Side-chain swaps in an antibody against TfoX

The target is the bacterial competence protein TfoX, or possibly one domain of it: MKNLGPKSREWLASVGVHSWDDVARLGVVETYKMVKEAYPEKVTLNMLYGLQAGLLEIPWNELPQDIKDELKRQVEEM

The starting antibody Fv, numbered sequentially along each chain, is: VH: QVQLVQSGAEVKKPGSSVKVSCKASGGNFNTLLIIWVRQAPGQGLEWMGRIIPIFGTTNYAQKFQGRVTITADKSTTTAYMELSSLRSEDTAVYYCARTDLRTLLFIAEDWGQGTLVTVSS VL: DIQMTQSPSTLSASVGDRVTITCRASQSIGNNLAWYQQKPGKAPKLLIYKASTLESGVPSRFSGSGSGTEFTLTISSLQPDDFATYYCQQYLRKPSTFGQGTKLEIK

Backbone model:
Amino acid sequence: MKNLGPKSREWLASVGVHSWDDVARLGVVETYKMVKEAYPEKVTLNMLYGLQAGLLEIPWNELPQDIKDELKRQVEEM
Amino acid sequence: QVQLVQSGAEVKKPGSSVKVSCKASGGNFNTLLIIWVRQAPGQGLEWMGRIIPIFGTTNYAQKFQGRVTITADKSTTTAYMELSSLRSEDTAVYYCARTDLRTLLFIAEDWGQGTLVTVSS
Amino acid sequence: DIQMTQSPSTLSASVGDRVTITCRASQSIGNNLAWYQQKPGKAPKLLIYKASTLESGVPSRFSGSGSGTEFTLTISSLQPDDFATYYCQQYLRKPSTFGQGTKLEIK
Repeated sequence: MKNLGPKSREWLASVGVHSWDDVARLGVVETYKMVKEAYPEKVTLNMLYGLQAGLLEIPWNELPQDIKDELKRQVEEM
Repeated sequence: QVQLVQSGAEVKKPGSSVKVSCKASGGNFNTLLIIWVRQAPGQGLEWMGRIIPIFGTTNYAQKFQGRVTITADKSTTTAYMELSSLRSEDTAVYYCARTDLRTLLFIAEDWGQGTLVTVSS
Repeated sequence: DIQMTQSPSTLSASVGDRVTITCRASQSIGNNLAWYQQKPGKAPKLLIYKASTLESGVPSRFSGSGSGTEFTLTISSLQPDDFATYYCQQYLRKPSTFGQGTKLEIK
């Protein structure tokens, strides 16, 4: 899984997410919530942004702010 | 609403290339995604590829890899699809479509009017 | 590639009928499915995304259901404006793929 460090991959694997296909199938927000629930002290919004950037195939630090804001809104809505 | 206006119909000979333009207006360029879909006469829809204009990043269907080039011009908010080595089976209506990436979906919310490209000898 | 198969290919119906069009994916796509309506000589129009969410401005007689590999588009009471060709699209994996279409004709 490109754009993710080894710790992020480990945390995702622990909740059954092993590929970008798994992320796309579950959705970014749902995947983030599953990992955040499992590791609440470790997982930050950077994981949320990294998941979306990975699906878009762009560097995670280049994710547009408008997309970040919408992701955050959807996390707070659920 | 976003409006997509495409260039006019073209008639091409086999072996040549065609470049179709798609001007987007009324949207947020920073979150724009453009896809290209074609439809041969009497046939269904065929996804060709996509671009994220702010980054210039593209993905193409394997069937078109090597023949299709999708680009975007930020200053004119226009996307382009160029198909080379044209054959008679490339005769189709070519559509551009878009979505806002903030939907977090890879769908086609708004469509251009289509551009008929006829390839004949 | 994920193959999308629609049925039926052609459906004849009368105004006021309830109609159902089905779409099958060759592998699970979750809810990553959209439905489009296309009239002759016109571009497709988005009706439904996420399998069941209506696009803004789409009449409530349209509904979608399903997840995984099996999906349906339902028109609860067919109107004259609904005679068109309908396409499903999976958007889970690239290349995105469409069903072959279902032509809804007046009986």

Every structure and effect on binding here is computed, a judgement of a predicted interface rather than a measurement.

Mutant 1 is light-chain Arg93→Val, in CDR-L3, where the arginine rests against the target's Asp21 and forms a salt bridge with it. What does this swap do to the predicted strength of the complex?

Prediction: Nothing notable, and the starting antibody remains the working design. Valine only grazes Asp21 and cannot pair with its charge. The salt bridge therefore seems dispensable, perhaps because water competes well for such charges.

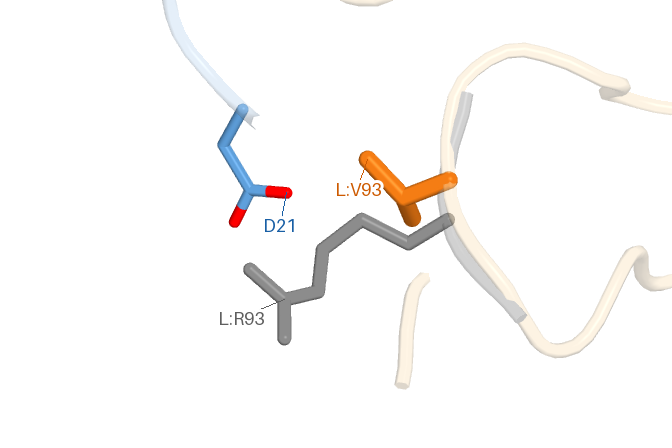
Light-chain Arg93→Val beside the target's Asp21, with the old side chain in gray, the new one in orange and target residues in blue. Here and below, any dashes link polar atoms that lie close in one sampled model; a bond that most other predictions lack is treated as absent in the text.

Mutant 2 combines light-chain Gly30→Ser and Lys94→Ser. The CDR-L1 glycine just brushes the target's Arg25, while the CDR-L3 lysine forms a salt bridge with its Glu57. Claim: this mutant is a better predicted binder than the working design. Agree or disagree?

Prediction: Disagree; it binds worse and is set aside. No reliable pose emerges. Serine cannot replace lysine's charge, and it restricts the backbone more than glycine does, so either swap could be responsible.

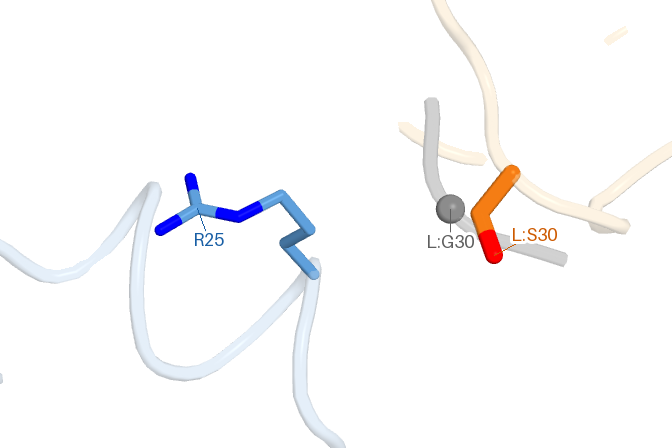
Light-chain Gly30→Ser, shown with the target's Arg25.

Mutant 3 carries light-chain Ile29→Lys and Leu92→Phe. Ile29 in CDR-L1 hardly meets the target's Arg25, whereas Leu92 in CDR-L3 sits against its Ala24 and Arg25. Suppose both swaps were present. Would the antibody be expected to bind more poorly?

Prediction: Yes, more poorly, so neither is kept. Its placement on the target becomes uncertain. Lysine may bring an unwelcome positive charge near Arg25, or phenylalanine may crowd the target helix; this pair cannot tell us which.

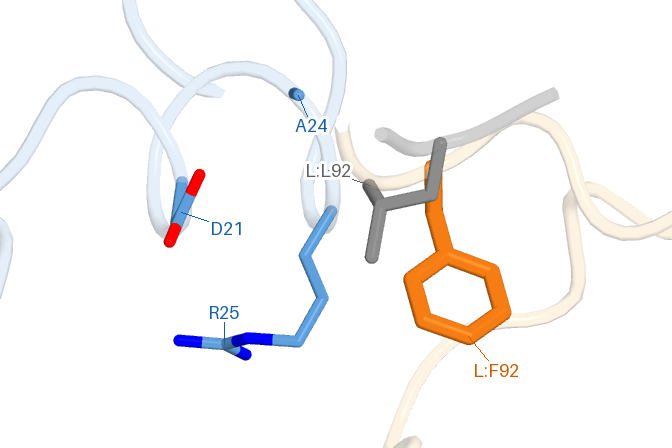
Light-chain Leu92→Phe, shown with the target's Asp21, Ala24 and Arg25.

Mutant 4 joins heavy-chain Phe55→Asn to light-chain Asn32→Phe. The CDR-H2 phenylalanine lies against the target's Ile58, Glu62 and Pro64, and the CDR-L1 asparagine hydrogen-bonds to the backbone of its Ala24. How is this mutant predicted to fare against the working design?

Prediction: It fares worse and is dropped. There is no trustworthy pose to inspect. One swap takes a ring away from a largely nonpolar patch and the other removes a hydrogen-bonding amide, and either might account for the loss.

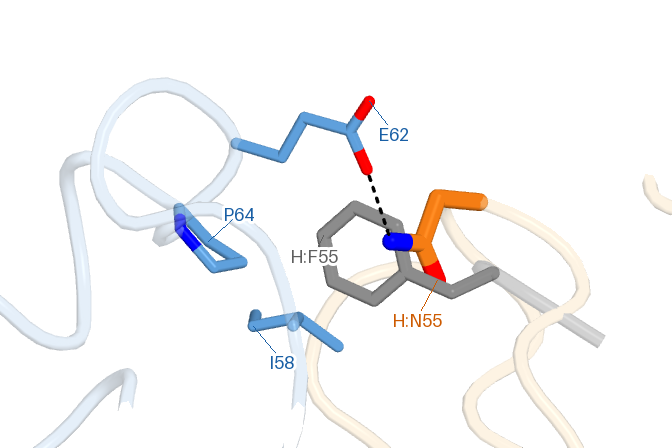
Heavy-chain Phe55→Asn, shown with the target's Ile58, Glu62 and Pro64.

Mutant 5 is heavy-chain Arg102→Glu, in CDR-H3, where the arginine leans on the target's Asp66, Ile67 and Glu70. What does the swap do to the modelled interaction?

Prediction: It loosens the interaction, so the arginine stays. The complex no longer settles into a dependable arrangement. A likely reason is that a positive side chain suits these two acidic neighbours, whereas glutamate would repel them.

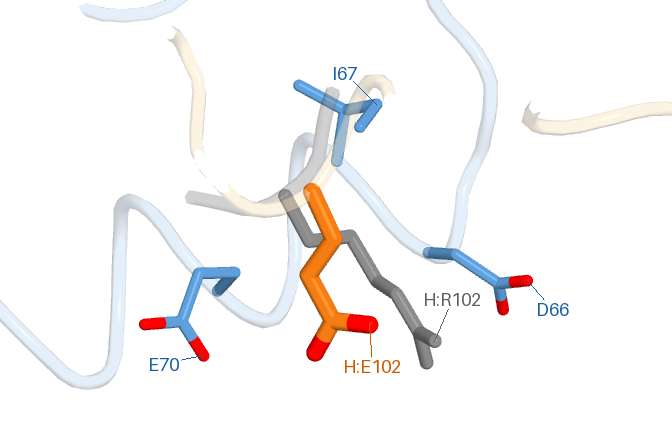
Heavy-chain Arg102→Glu, shown with the target's Asp66, Ile67 and Glu70.

Mutant 6 is heavy-chain Thr31→Ile. This CDR-H1 threonine makes only glancing contact with the target's Asp66 and Ile67. True or false: relative to the working design, the swap would favor binding in the model?

Prediction: True, and this mutant becomes the working design. Isoleucine keeps threonine's branched shape while being larger and nonpolar. Yet it merely skims Asp66, so the contacts do not explain the gain.

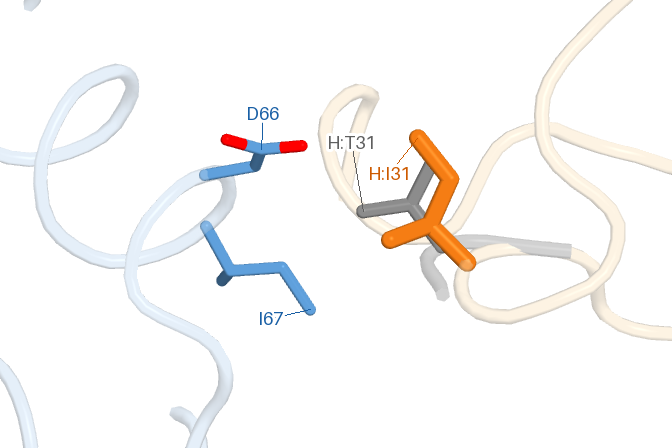
Heavy-chain Thr31→Ile, shown with the target's Asp66 and Ile67.

Mutant 7 is heavy-chain Asn59→Leu, in CDR-H2, where the asparagine hydrogen-bonds to the target's Glu57. What does this swap do to the predicted strength of the complex?

Prediction: It weakens the complex greatly and is rejected. No convincing pose is found. Leucine is close to asparagine in size but its side chain cannot donate a hydrogen bond, which suggests that Glu57 needs a polar partner here.

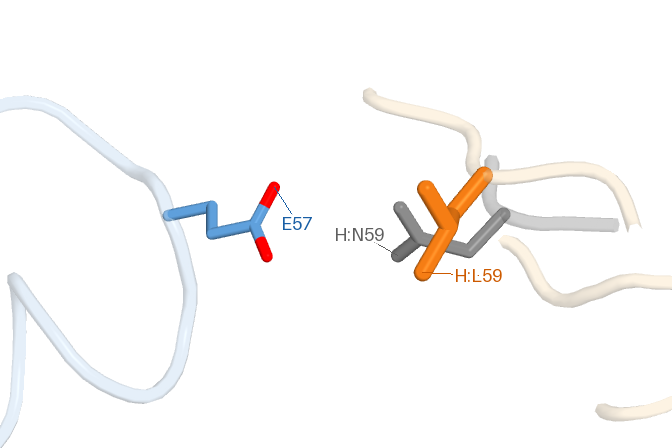
Heavy-chain Asn59→Leu, shown with the target's Glu57.

Mutant 8 is light-chain Gly30→Ser alone, at the CDR-L1 position that brushes the target's Arg25. Claim: it is a better predicted binder than the working design. Agree or disagree?

Prediction: Disagree; it binds worse, and glycine is retained. Serine touches Arg25 just as faintly, but light-chain Asn32 loses its hydrogen bond to the backbone of the target's Ala24. Glycine may permit a loop shape that positions Asn32. This swap could also have been enough to hurt mutant 2, which leaves the worth of light-chain Lys94 unsettled.

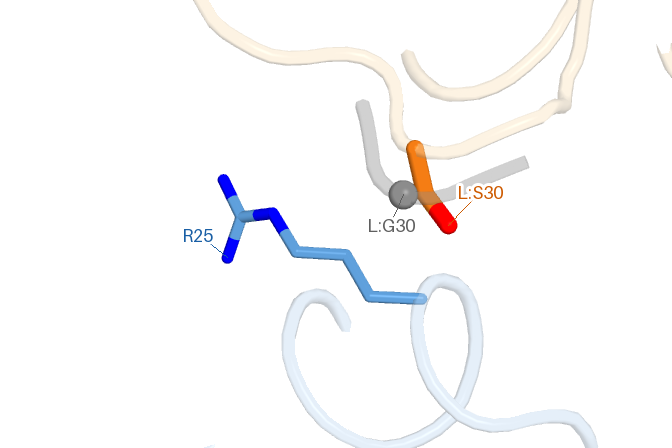
Light-chain Gly30→Ser as a single swap, shown with the target's Arg25.

Mutant 9 pairs light-chain Ser28→Thr with Arg93→Tyr. The CDR-L1 serine lightly touches the target's Arg25, and the arginine lies against its Asp21 in a salt bridge. Suppose both swaps were present. Would the antibody be expected to bind more poorly?

Prediction: Yes, more poorly, and the working design is unchanged. The pose is too uncertain to read. Since valine was tolerated at light-chain position 93, the missing salt bridge alone is an unlikely explanation. Tyrosine's bulk or threonine's extra methyl group may fit badly.

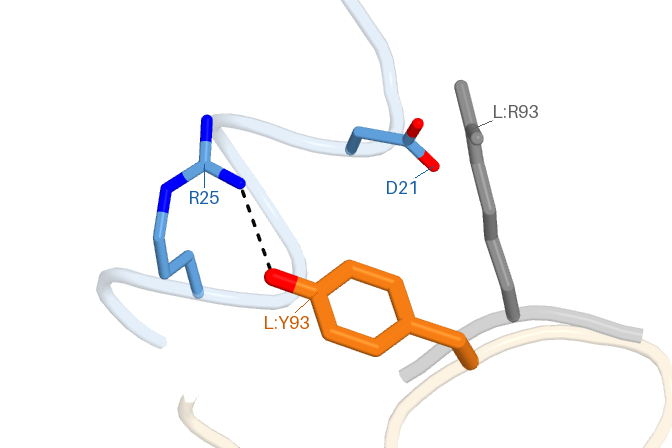
Light-chain Arg93→Tyr, shown with the target's Asp21 and Arg25.

Mutant 10 combines heavy-chain Thr57→Lys and Leu101→Tyr. The CDR-H2 threonine has no lasting contact with the target, while the CDR-H3 leucine rests on the target's Ile67. Briefly, how is this mutant predicted to fare against the working design?

Prediction: It fares better, and both swaps enter the working design. Lys57 lies along the target's Glu57 and forms a salt bridge with it, and Tyr101 spans the target's Leu56 and Ile67. The neighbours adjust too: heavy-chain Arg102 gains a hydrogen bond from its backbone to the target's Gln52, and heavy-chain Leu104 now meets the target's Leu55 and Leu56. In exchange, heavy-chain Phe55 loses its packing against Glu62, and Arg102 its packing against Asp66 and Glu70. The new charge pair and the broader nonpolar cover could both help, but their shares cannot be separated.

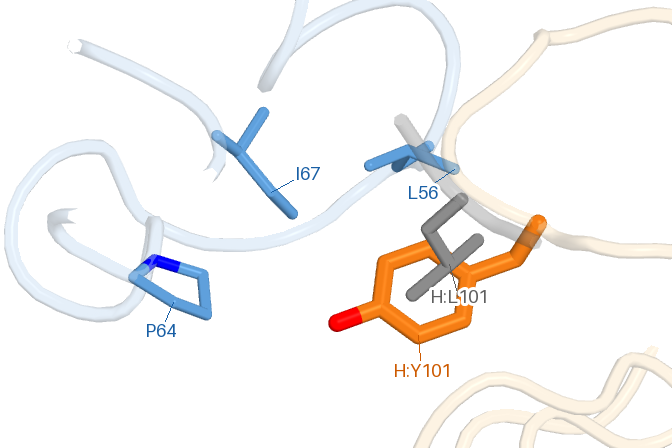
Heavy-chain Leu101→Tyr, shown with the target's Leu56, Pro64 and Ile67.

Mutant 11 is heavy-chain Arg102→Leu. The arginine now lies against the target's Ile67 and hydrogen-bonds through its own backbone to the target's Gln52. What does the swap do to the modelled interaction?

Prediction: It loosens the interaction sharply and is discarded. No reliable pose remains, although leucine could in principle supply both the backbone bond and the nonpolar contact. With glutamate also unfavorable here, the inference is that arginine's reach or positive charge matters near the target's Asp66 and Glu70.

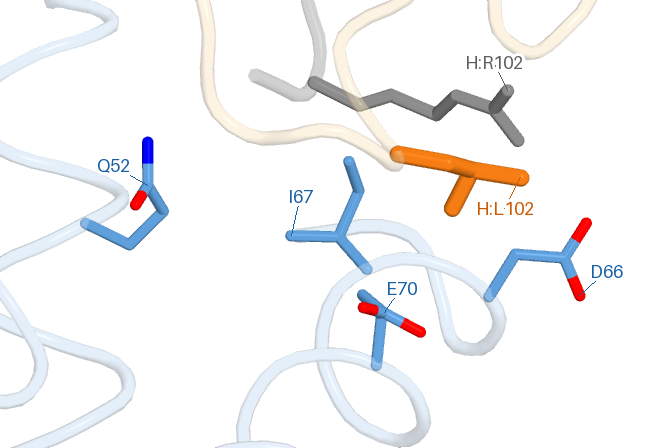
Heavy-chain Arg102→Leu, shown with the target's Gln52, Asp66, Ile67 and Glu70.

Mutant 12 is heavy-chain Leu104→Asn, in CDR-H3, where the leucine nestles against the target's Gln52, Leu55 and Leu56. True or false: relative to the working design, the swap would favor binding in the model?

Prediction: False; it would strongly disfavor binding, so leucine stays. The antibody cannot be placed with confidence. Pressing a polar amide against two target leucines probably costs it its bonds to water and gives little back.

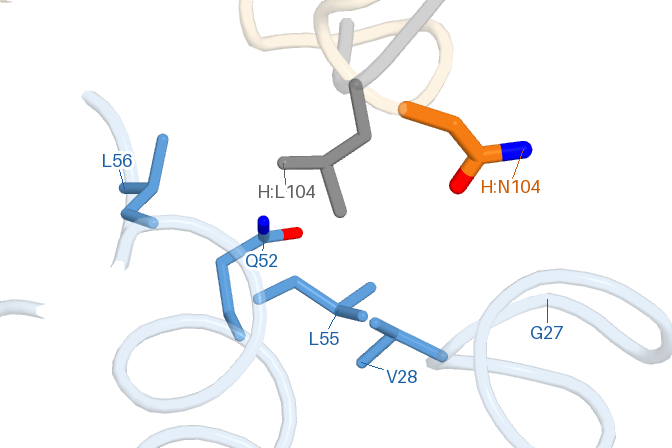
Heavy-chain Leu104→Asn, shown with the target's Gly27, Val28, Gln52, Leu55 and Leu56.

Mutant 13 is heavy-chain Phe55→Leu. In the working design, this CDR-H2 ring sits on the target's Ile58 and Pro64. What does the swap do to the predicted strength of the complex?

Prediction: It weakens the complex greatly and is not carried forward. Leucine still reaches Ile58 and Pro64, but other heavy-chain contacts vanish: the hydrogen bond from Asn59 to the target's Glu57, the packing of Tyr101 on Leu56, and the backbone bond from Arg102 to Gln52. The broad, flat ring may set how the heavy chain sits, so being nonpolar appears not to be enough. That would also fit the result with asparagine in mutant 4.

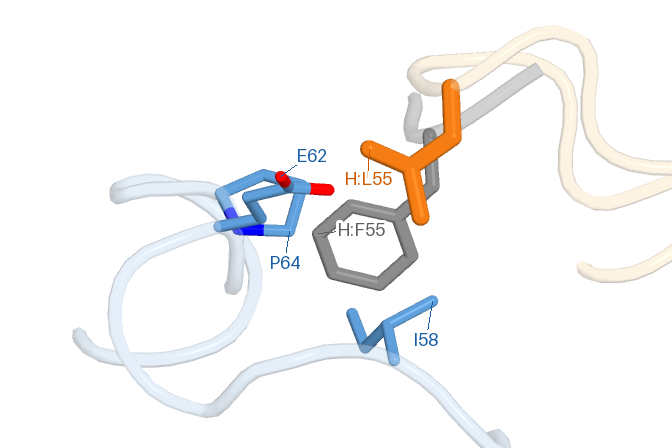
Heavy-chain Phe55→Leu, with the old binder laid onto the new pose, shown with the target's Ile58, Glu62 and Pro64.

Mutant 14 is light-chain Pro95→Glu, at a CDR-L3 position with no persistent target contact. Claim: it is a better predicted binder than the working design. Agree or disagree?

Prediction: Agree, it binds better and becomes the working design. Glutamate makes no steady contact either, but nearby light-chain Arg93 gains packing against the target's Trp20, Asp21 and Ala24. The benefit looks indirect: removing proline's backbone constraint may let the loop settle against that helix.

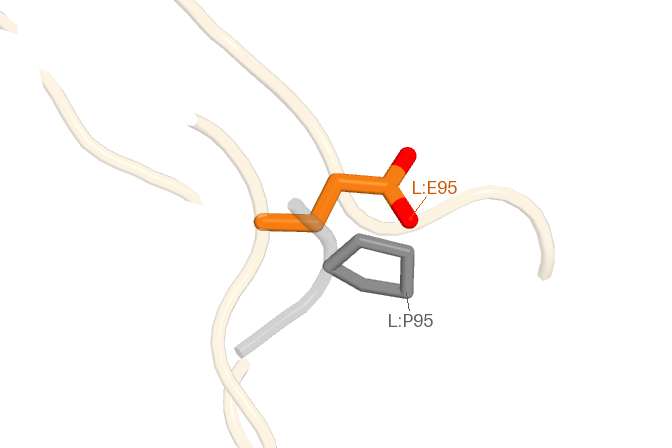
Light-chain Pro95→Glu, with no target residue close enough to be drawn.

Mutant 15 is light-chain Asn31→Ser, at a CDR-L1 position that does not consistently touch the target. Suppose this swap were present. Would the antibody be expected to bind more poorly?

Prediction: No, it is about as good as before, and the working design keeps asparagine. Serine also stays clear of the target, so exchanging one small polar side chain for another probably changes little.

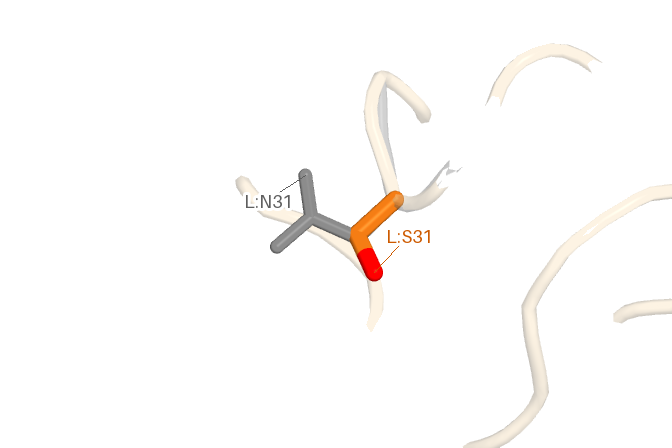
Light-chain Asn31→Ser, with no target residue near enough to show.

The best design overall is mutant 14, which carries heavy-chain Thr31→Ile, Thr57→Lys and Leu101→Tyr together with light-chain Pro95→Glu. It is predicted to bind far better than the starting antibody, and its interface is modelled with confidence.

Its sequence is: VH: QVQLVQSGAEVKKPGSSVKVSCKASGGNFNILLIIWVRQAPGQGLEWMGRIIPIFGKTNYAQKFQGRVTITADKSTTTAYMELSSLRSEDTAVYYCARTDYRTLLFIAEDWGQGTLVTVSS VL: DIQMTQSPSTLSASVGDRVTITCRASQSIGNNLAWYQQKPGKAPKLLIYKASTLESGVPSRFSGSGSGTEFTLTISSLQPDDFATYYCQQYLRKESTFGQGTKLEIK

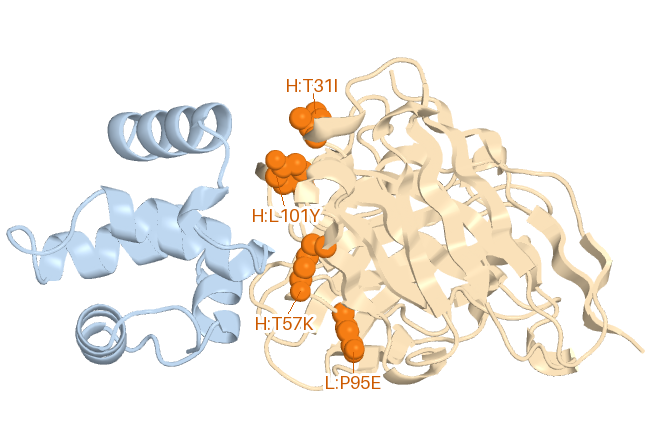
The whole final complex, with the target in pale blue, the binder in pale orange and the side chains that differ from the start as orange spheres.

What does TfoX want from a binder? The predictions favor nonpolar cover over its Leu55, Leu56, Ile58, Pro64 and Ile67. On the heavy chain, that means an aromatic ring at position 55 and a hydrophobic side chain at 104, joined by Tyr101 and the untested Phe106. They also favor polar partners for its acids. Heavy-chain Arg102 forms a salt bridge with the target's Asp66 in the final design, and the target's Glu57 takes a hydrogen bond from heavy-chain Asn59 and salt bridges from heavy-chain Lys57 and light-chain Lys94. The evidence is firmest for Arg102 and Asn59, since Lys57, Lys94 and Tyr101 were never varied alone.

Along the target helix bearing Trp20 to Arg25, light-chain Leu92 and Arg93 provide packing, while Asn32 and the backbone of Ser28 provide hydrogen bonds. Loop shape seems to count here, with the predictions favoring light-chain Gly30 and Glu95 and tolerating Val93 or Ser31. Heavy-chain Ile31 is favored too, for reasons that remain unclear. The swaps to avoid, by these predictions, are those that shrink the ring at heavy-chain 55, take the hydrogen bond from 59, remove or reverse the charge at 102, or make 104 polar.